Q: The target is an HTH hxlR-type domain-containing protein, or possibly one domain of it: MQTDVNKERICPVAKTLSLIGGKWKGLLIYRLIDGKKRFNELQRMNPRISHRSLTLQLRELEASGLIKRTVYPVIPPKVEYELTELGQSMKPIIIAMYQWGRDYQDKESEGTASAKQTR

The starting design is a 92-residue minibinder: SHLENAYKYLLRFLKILDKKVDAFLAGESDLTKDELKEQLDSITDLFYEQEVDYMDVVEDAKENGESDEAKEIKKLHSQISAKIEEIEKKLQ

How does it sit?

A: Nothing here is measured; both structures and binding effects are computed predictions. The binder lays its second helix across the target, meeting helical residues such as Phe39, Asn40 and Arg52, strand residues Arg69 and Tyr81, and a loop bearing Pro76 and Pro77. That binder helix is rich in acidic side chains, and the target surface is rich in arginines.

Q: The first change is p.Val52Met. The binder's Val52 rests against target Thr55, Leu56 and Arg59. Is the variant predicted to improve on the starting design?

A: No, it is a step backward, with no reliable placement on the target. Methionine is hydrophobic like valine but longer, so the likely difficulty is space.

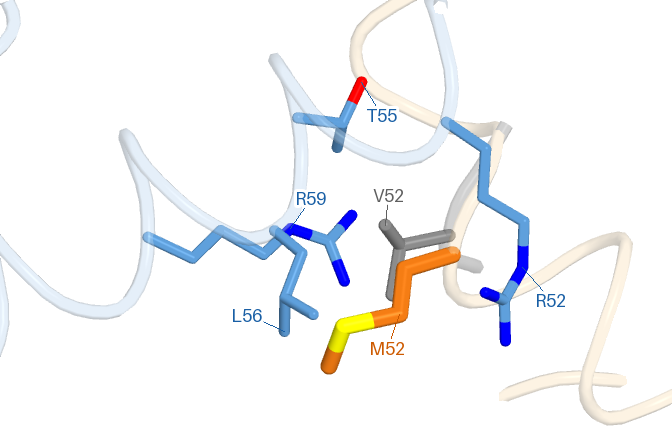
The change p.Val52Met near target Arg52, Thr55, Leu56 and Arg59, with the old side chain gray, the new one orange and target residues blue. Throughout, dashed lines are the polar contacts of just the one model drawn; a bond that most other predictions lack is treated as absent in the text.

Q: In p.Asp41Glu, the original aspartate forms a salt bridge with target Arg44 and a backbone hydrogen bond to target Asn40. Is modelled binding tighter or looser?

A: Much tighter, and this becomes the current lead. Glutamate keeps the salt bridge and lies against target Arg38 and Asn40, while binder Gln39 and Ile43 gain contact with target Pro76. The extra methylene probably lets the helix settle better without giving up the charge pair.

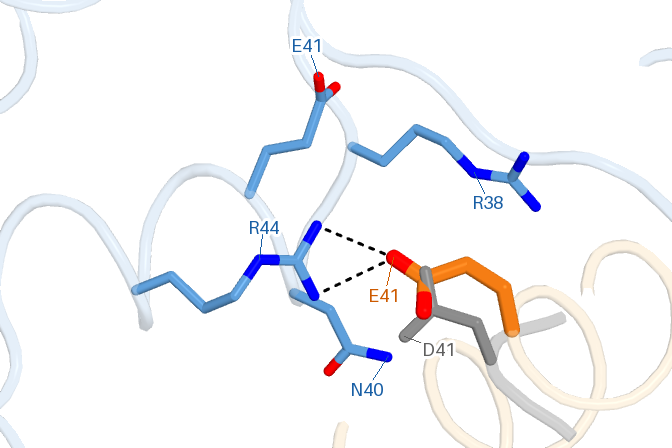
The change p.Asp41Glu beside target Arg38, Asn40, Glu41 and Arg44.

Q: The binder's Glu49 touches target Phe39, pairs with Arg69 and hydrogen-bonds to Tyr81. What is the expected effect of p.Glu49Gln?

A: It should weaken binding greatly relative to the current lead, and no dependable pose emerges. Glutamine has nearly the same shape but is neutral, which suggests that the charge facing target Arg69 matters.

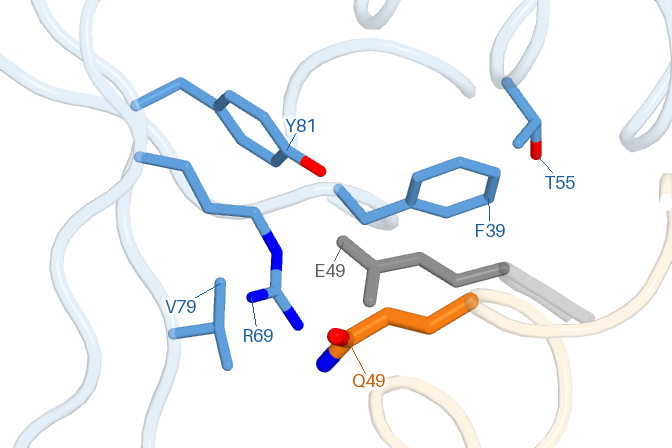
The change p.Glu49Gln, overlaid on the earlier pose, with target Phe39, Arg69 and Tyr81.

Q: In the current lead, Ser42 hydrogen-bonds to target Arg38 and sits against Pro76. Would p.Ser42Met be a predicted improvement?

A: No, it is a large setback, and the binder's position becomes uncertain. Methionine removes the hydroxyl and adds bulk beside the target's loop; either could be responsible.

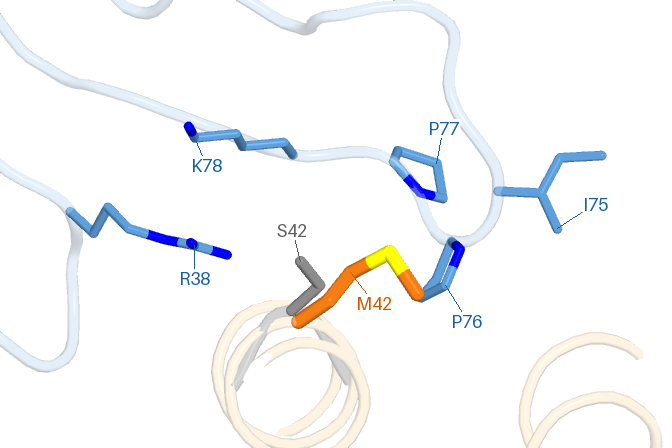
The change p.Ser42Met, overlaid on the earlier pose, with target Arg38, Pro76 and Pro77.

Q: p.Glu49Arg replaces the glutamate that meets target Phe39, Arg69 and Tyr81. Is the prediction tighter or looser than for the current lead?

A: Far looser, with no trustworthy arrangement of the complex. A positive side chain would face target Arg69, presumably turning attraction into repulsion.

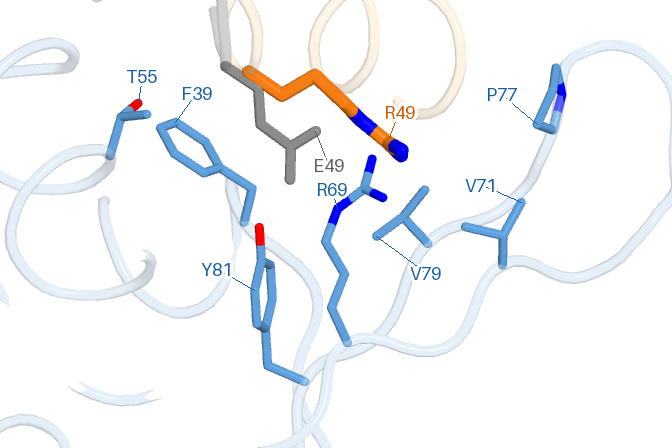
The change p.Glu49Arg, overlaid on the earlier pose, with target Phe39, Arg69, Val79 and Tyr81.

Q: What is expected of p.Glu49Asn, at the same site by target Phe39, Arg69 and Tyr81?

A: Binding is expected to fall sharply, again without a well-defined pose. Asparagine is both neutral and shorter, so it cannot form the salt bridge and probably has trouble reaching across.

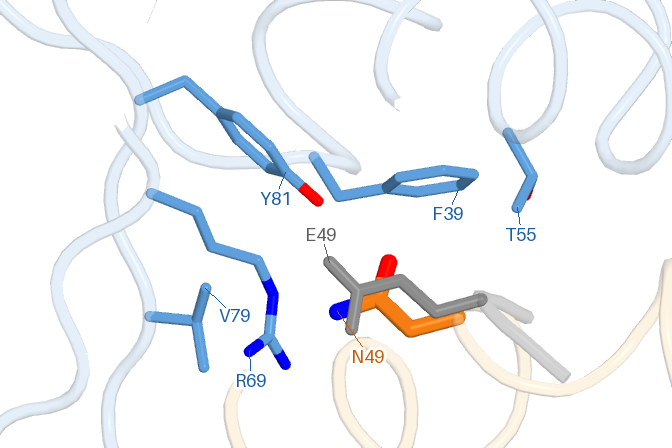
The change p.Glu49Asn, overlaid on the earlier pose, with target Phe39, Arg69 and Tyr81.

Q: The current lead's Val52 nestles among target Arg52, Thr55, Leu56 and Arg59. Does p.Val52Trp improve predicted binding?

A: No, it is much worse. The binder adopts a different pose, with tryptophan against target Leu58, Arg59, Glu62, Arg69 and Tyr81 and a backbone hydrogen bond to Arg59. The ring probably cannot fit the original site, and its new contacts apparently do not compensate for the move.

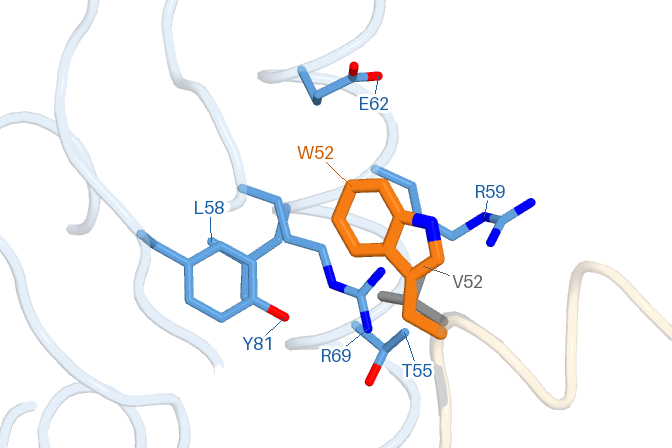
The change p.Val52Trp, with the earlier binder overlaid on the variant's pose, near target Leu58, Arg59, Glu62, Arg69 and Tyr81.

Q: With p.Ser42Val, valine replaces the serine touching target Arg38 and Pro76. Is computed binding tighter or looser?

A: Much looser than the current lead, and the docking is unreliable. Even this modest, branched side chain seems unsuitable, perhaps because it crowds the loop or cannot hydrogen-bond to the arginine.

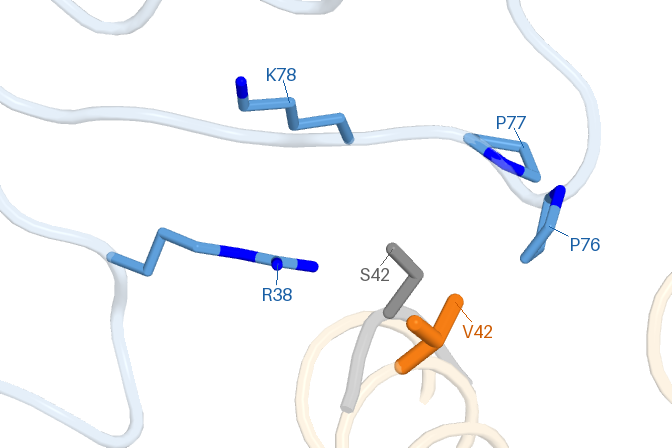
The change p.Ser42Val beside target Arg38, Pro76, Pro77 and Lys78.

Q: The binder's Glu38 forms a salt bridge with the target's Arg38. What should p.Glu38Arg do?

A: It is expected to diminish binding severely, leaving no convincing pose. Reversing the charge would put two arginines together near target Lys78, so repulsion is a plausible cause.

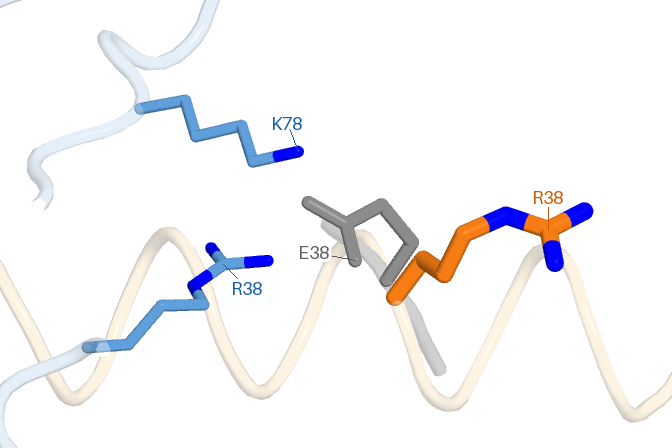
The change p.Glu38Arg, overlaid on the earlier pose, with target Arg38 and Lys78.

Q: Next is p.Val52Ala, at the valine contacting target Arg52, Thr55, Leu56 and Arg59. Is it a predicted improvement on the current lead?

A: Yes, and it is carried forward alongside p.Asp41Glu. Alanine touches only target Thr55 and Leu56, but binder Asp56 gains a salt bridge with target Arg52. Binder Ser42 switches its hydrogen bond from target Arg38 to the Pro77 backbone, and binder Ile43 leaves target Pro76. A smaller side chain may let the helix seat more comfortably, consistent with the methionine and tryptophan results.

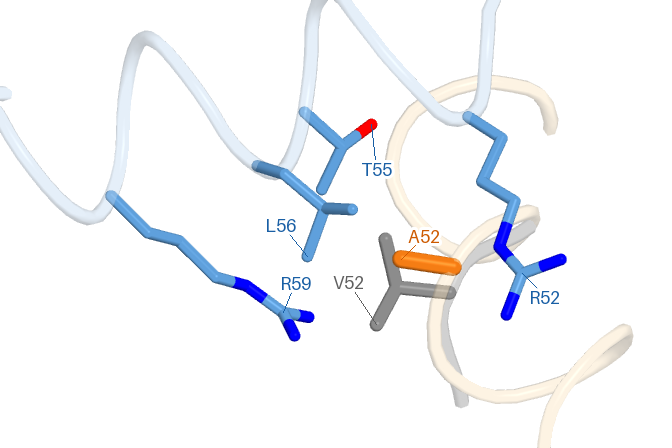
The change p.Val52Ala among target Arg52, Thr55, Leu56 and Arg59.

Q: Lys20, on the binder's first helix, has no consistent contact with the target. Is p.Lys20Trp modelled as tighter or looser?

A: Tighter, making it the current lead. Tryptophan lies against target Pro77. Binder Ser42 returns from the Pro77 backbone to target Arg38, while binder Ile43 and Ala52 regain target Pro76 and Arg52, respectively. Aromatic rings stack well on proline, which probably helps, as may removing a positive charge near a basic surface.

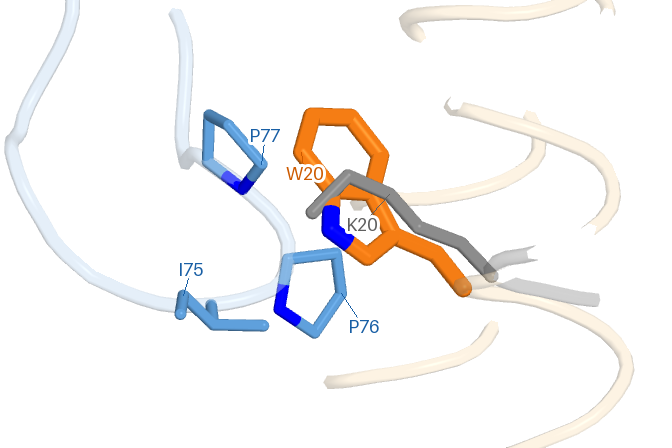
The change p.Lys20Trp beside target Ile75, Pro76 and Pro77.

Q: In this lead, Glu49 meets target Phe39, Arg69 and Tyr81, and also makes a backbone hydrogen bond to Thr55. What is the expected effect of p.Glu49Asn here?

A: A large loss of predicted binding. Asparagine retains only the hydrogen bond to target Tyr81. The gains elsewhere apparently cannot replace glutamate's charge and reach.

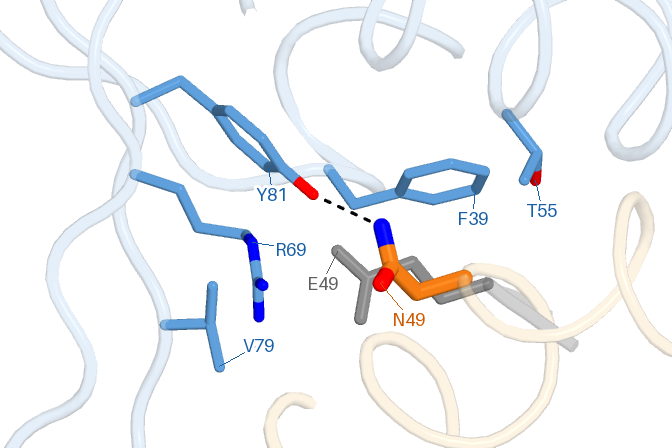
The change p.Glu49Asn near target Phe39, Thr55, Arg69 and Tyr81.

Q: The binder's Asp45 pairs with target Arg38, rests on Phe39 and Asn40, and hydrogen-bonds to Asn40's backbone and side chain. Is p.Asp45Met predicted to be an improvement?

A: No, it falls far behind the current lead and cannot be placed with confidence. Methionine could supply nonpolar contact, but it probably leaves the polar groups around the carboxylate without a partner.

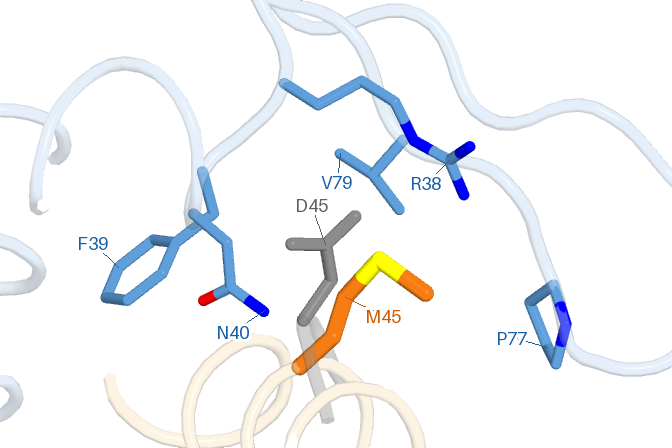
The change p.Asp45Met near target Arg38, Phe39 and Asn40.

Q: p.Ser42Glu alters the serine that hydrogen-bonds to target Arg38 and touches Pro76. Is the predicted binding tighter or looser?

A: Far looser, although glutamate forms a salt bridge with target Arg38, and binder Asp45 and Glu49 add contacts. Binder Glu38 loses its own bridge to that arginine, and binder Trp20 and Gln39 lose the target's prolines. The new acid seems to displace an existing partner and disturb the loop contacts. Every replacement tried here is larger than serine, so size may be the common problem.

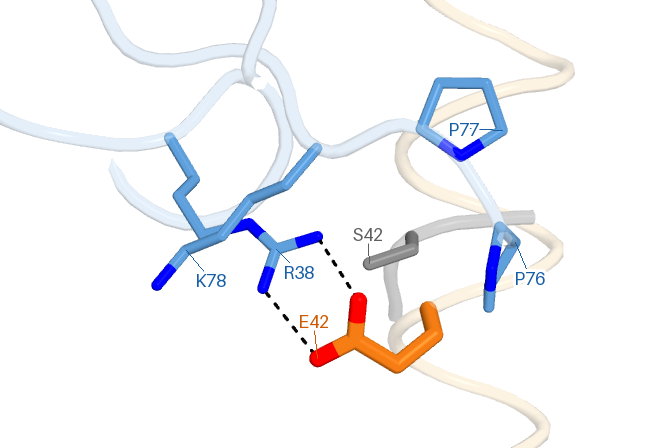
The change p.Ser42Glu beside target Arg38, Pro76, Pro77 and Lys78.

Q: The binder's Glu59 makes a salt bridge with target Arg52. What is expected from p.Glu59Ser?

A: Essentially no effect on predicted binding, so the current lead stays. Serine makes no lasting target contact. This bridge at the edge of the interface may be dispensable because binder Asp56 also pairs with that arginine.

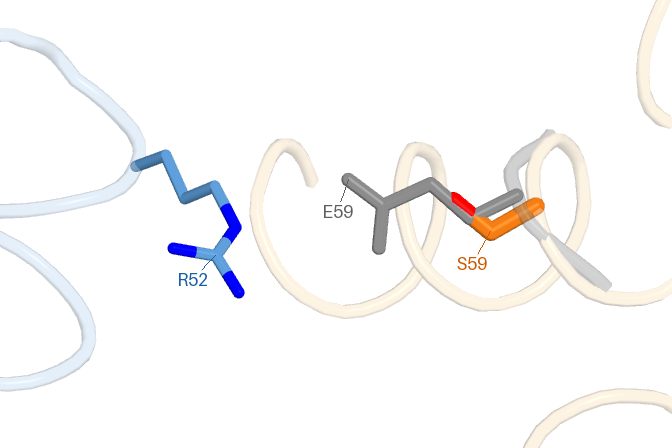
The change p.Glu59Ser near target Arg52.

Q: The current lead's Ala52 touches target Arg52, Thr55 and Leu56. Does p.Ala52Lys improve modelled binding?

A: No, it is a step backward. Lysine touches the same residues, so the contacts alone do not explain the loss. Its length fits the pattern of larger residues faring worse here, and its charge may clash with the nearby target arginines.

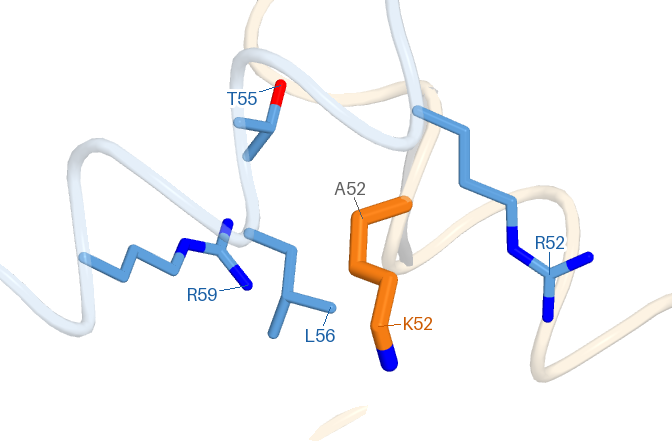
The change p.Ala52Lys among target Arg52, Thr55, Leu56 and Arg59.

Q: p.Asp56Asn neutralizes the binder aspartate that pairs with target Arg52. Is the prediction tighter or looser?

A: Neither; computed affinity about matches the current lead, which is retained. Asparagine hydrogen-bonds to the same arginine, and that seems sufficient, perhaps because binder Glu59 still supplies a negative charge.

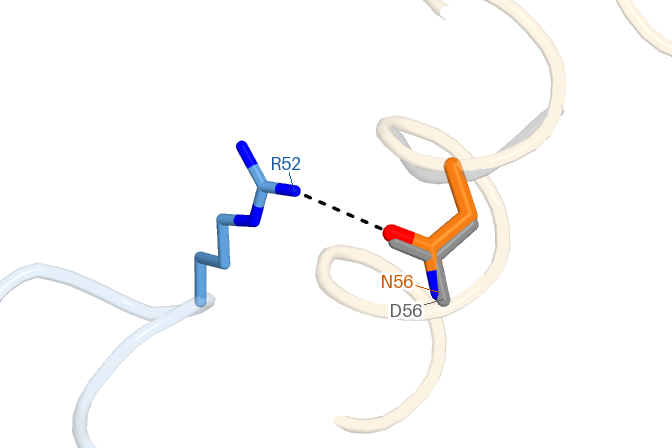
The change p.Asp56Asn near target Arg52.

Q: What is the expected effect of p.Glu59Trp, replacing the binder glutamate that bridges to target Arg52?

A: No appreciable effect is expected, and the change is not kept. Tryptophan lies against the arginine instead. Since serine is also tolerated, this position probably contributes little.

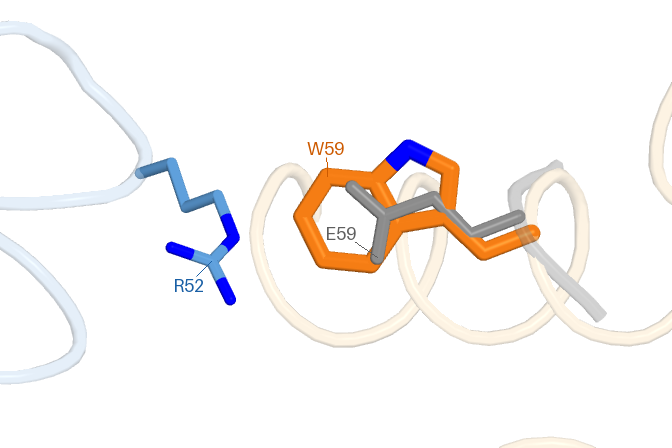
The change p.Glu59Trp near target Arg52.

Q: Which design is best overall?

A: The one combining p.Lys20Trp/p.Asp41Glu/p.Val52Ala. It has a confidently modelled interface and is predicted to bind far better than the starting design.

Its sequence is: SHLENAYKYLLRFLKILDKWVDAFLAGESDLTKDELKEQLESITDLFYEQEADYMDVVEDAKENGESDEAKEIKKLHSQISAKIEEIEKKLQ

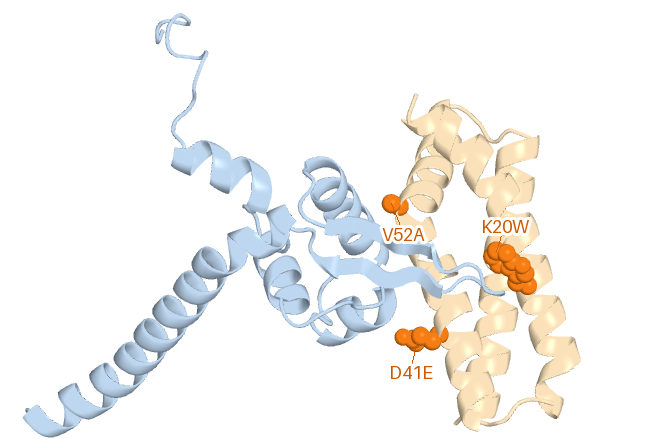
The whole final complex, with the target pale blue, the binder pale orange and the side chains changed from the start as orange spheres.

Q: What does this target want from a binder?

A: The predictions favor a helix with precisely placed acids: binder Glu38 and Asp45 at target Arg38, Glu41 at target Arg44, and Glu49 at target Arg69 and Tyr81. They also favor small side chains where the fit appears close, with serine at binder position 42 and alanine at 52, plus tryptophan at 20 against target Pro77. Binder positions 56 and 59 are more forgiving, at least when changed singly.

The predictions argue against enlarging binder position 42 or 52, neutralizing 45 or 49, and placing positive charge at 38 or 49. Even a new salt bridge can accompany weaker predicted binding when established contacts are lost, so each side chain has to suit the seating of the whole helix.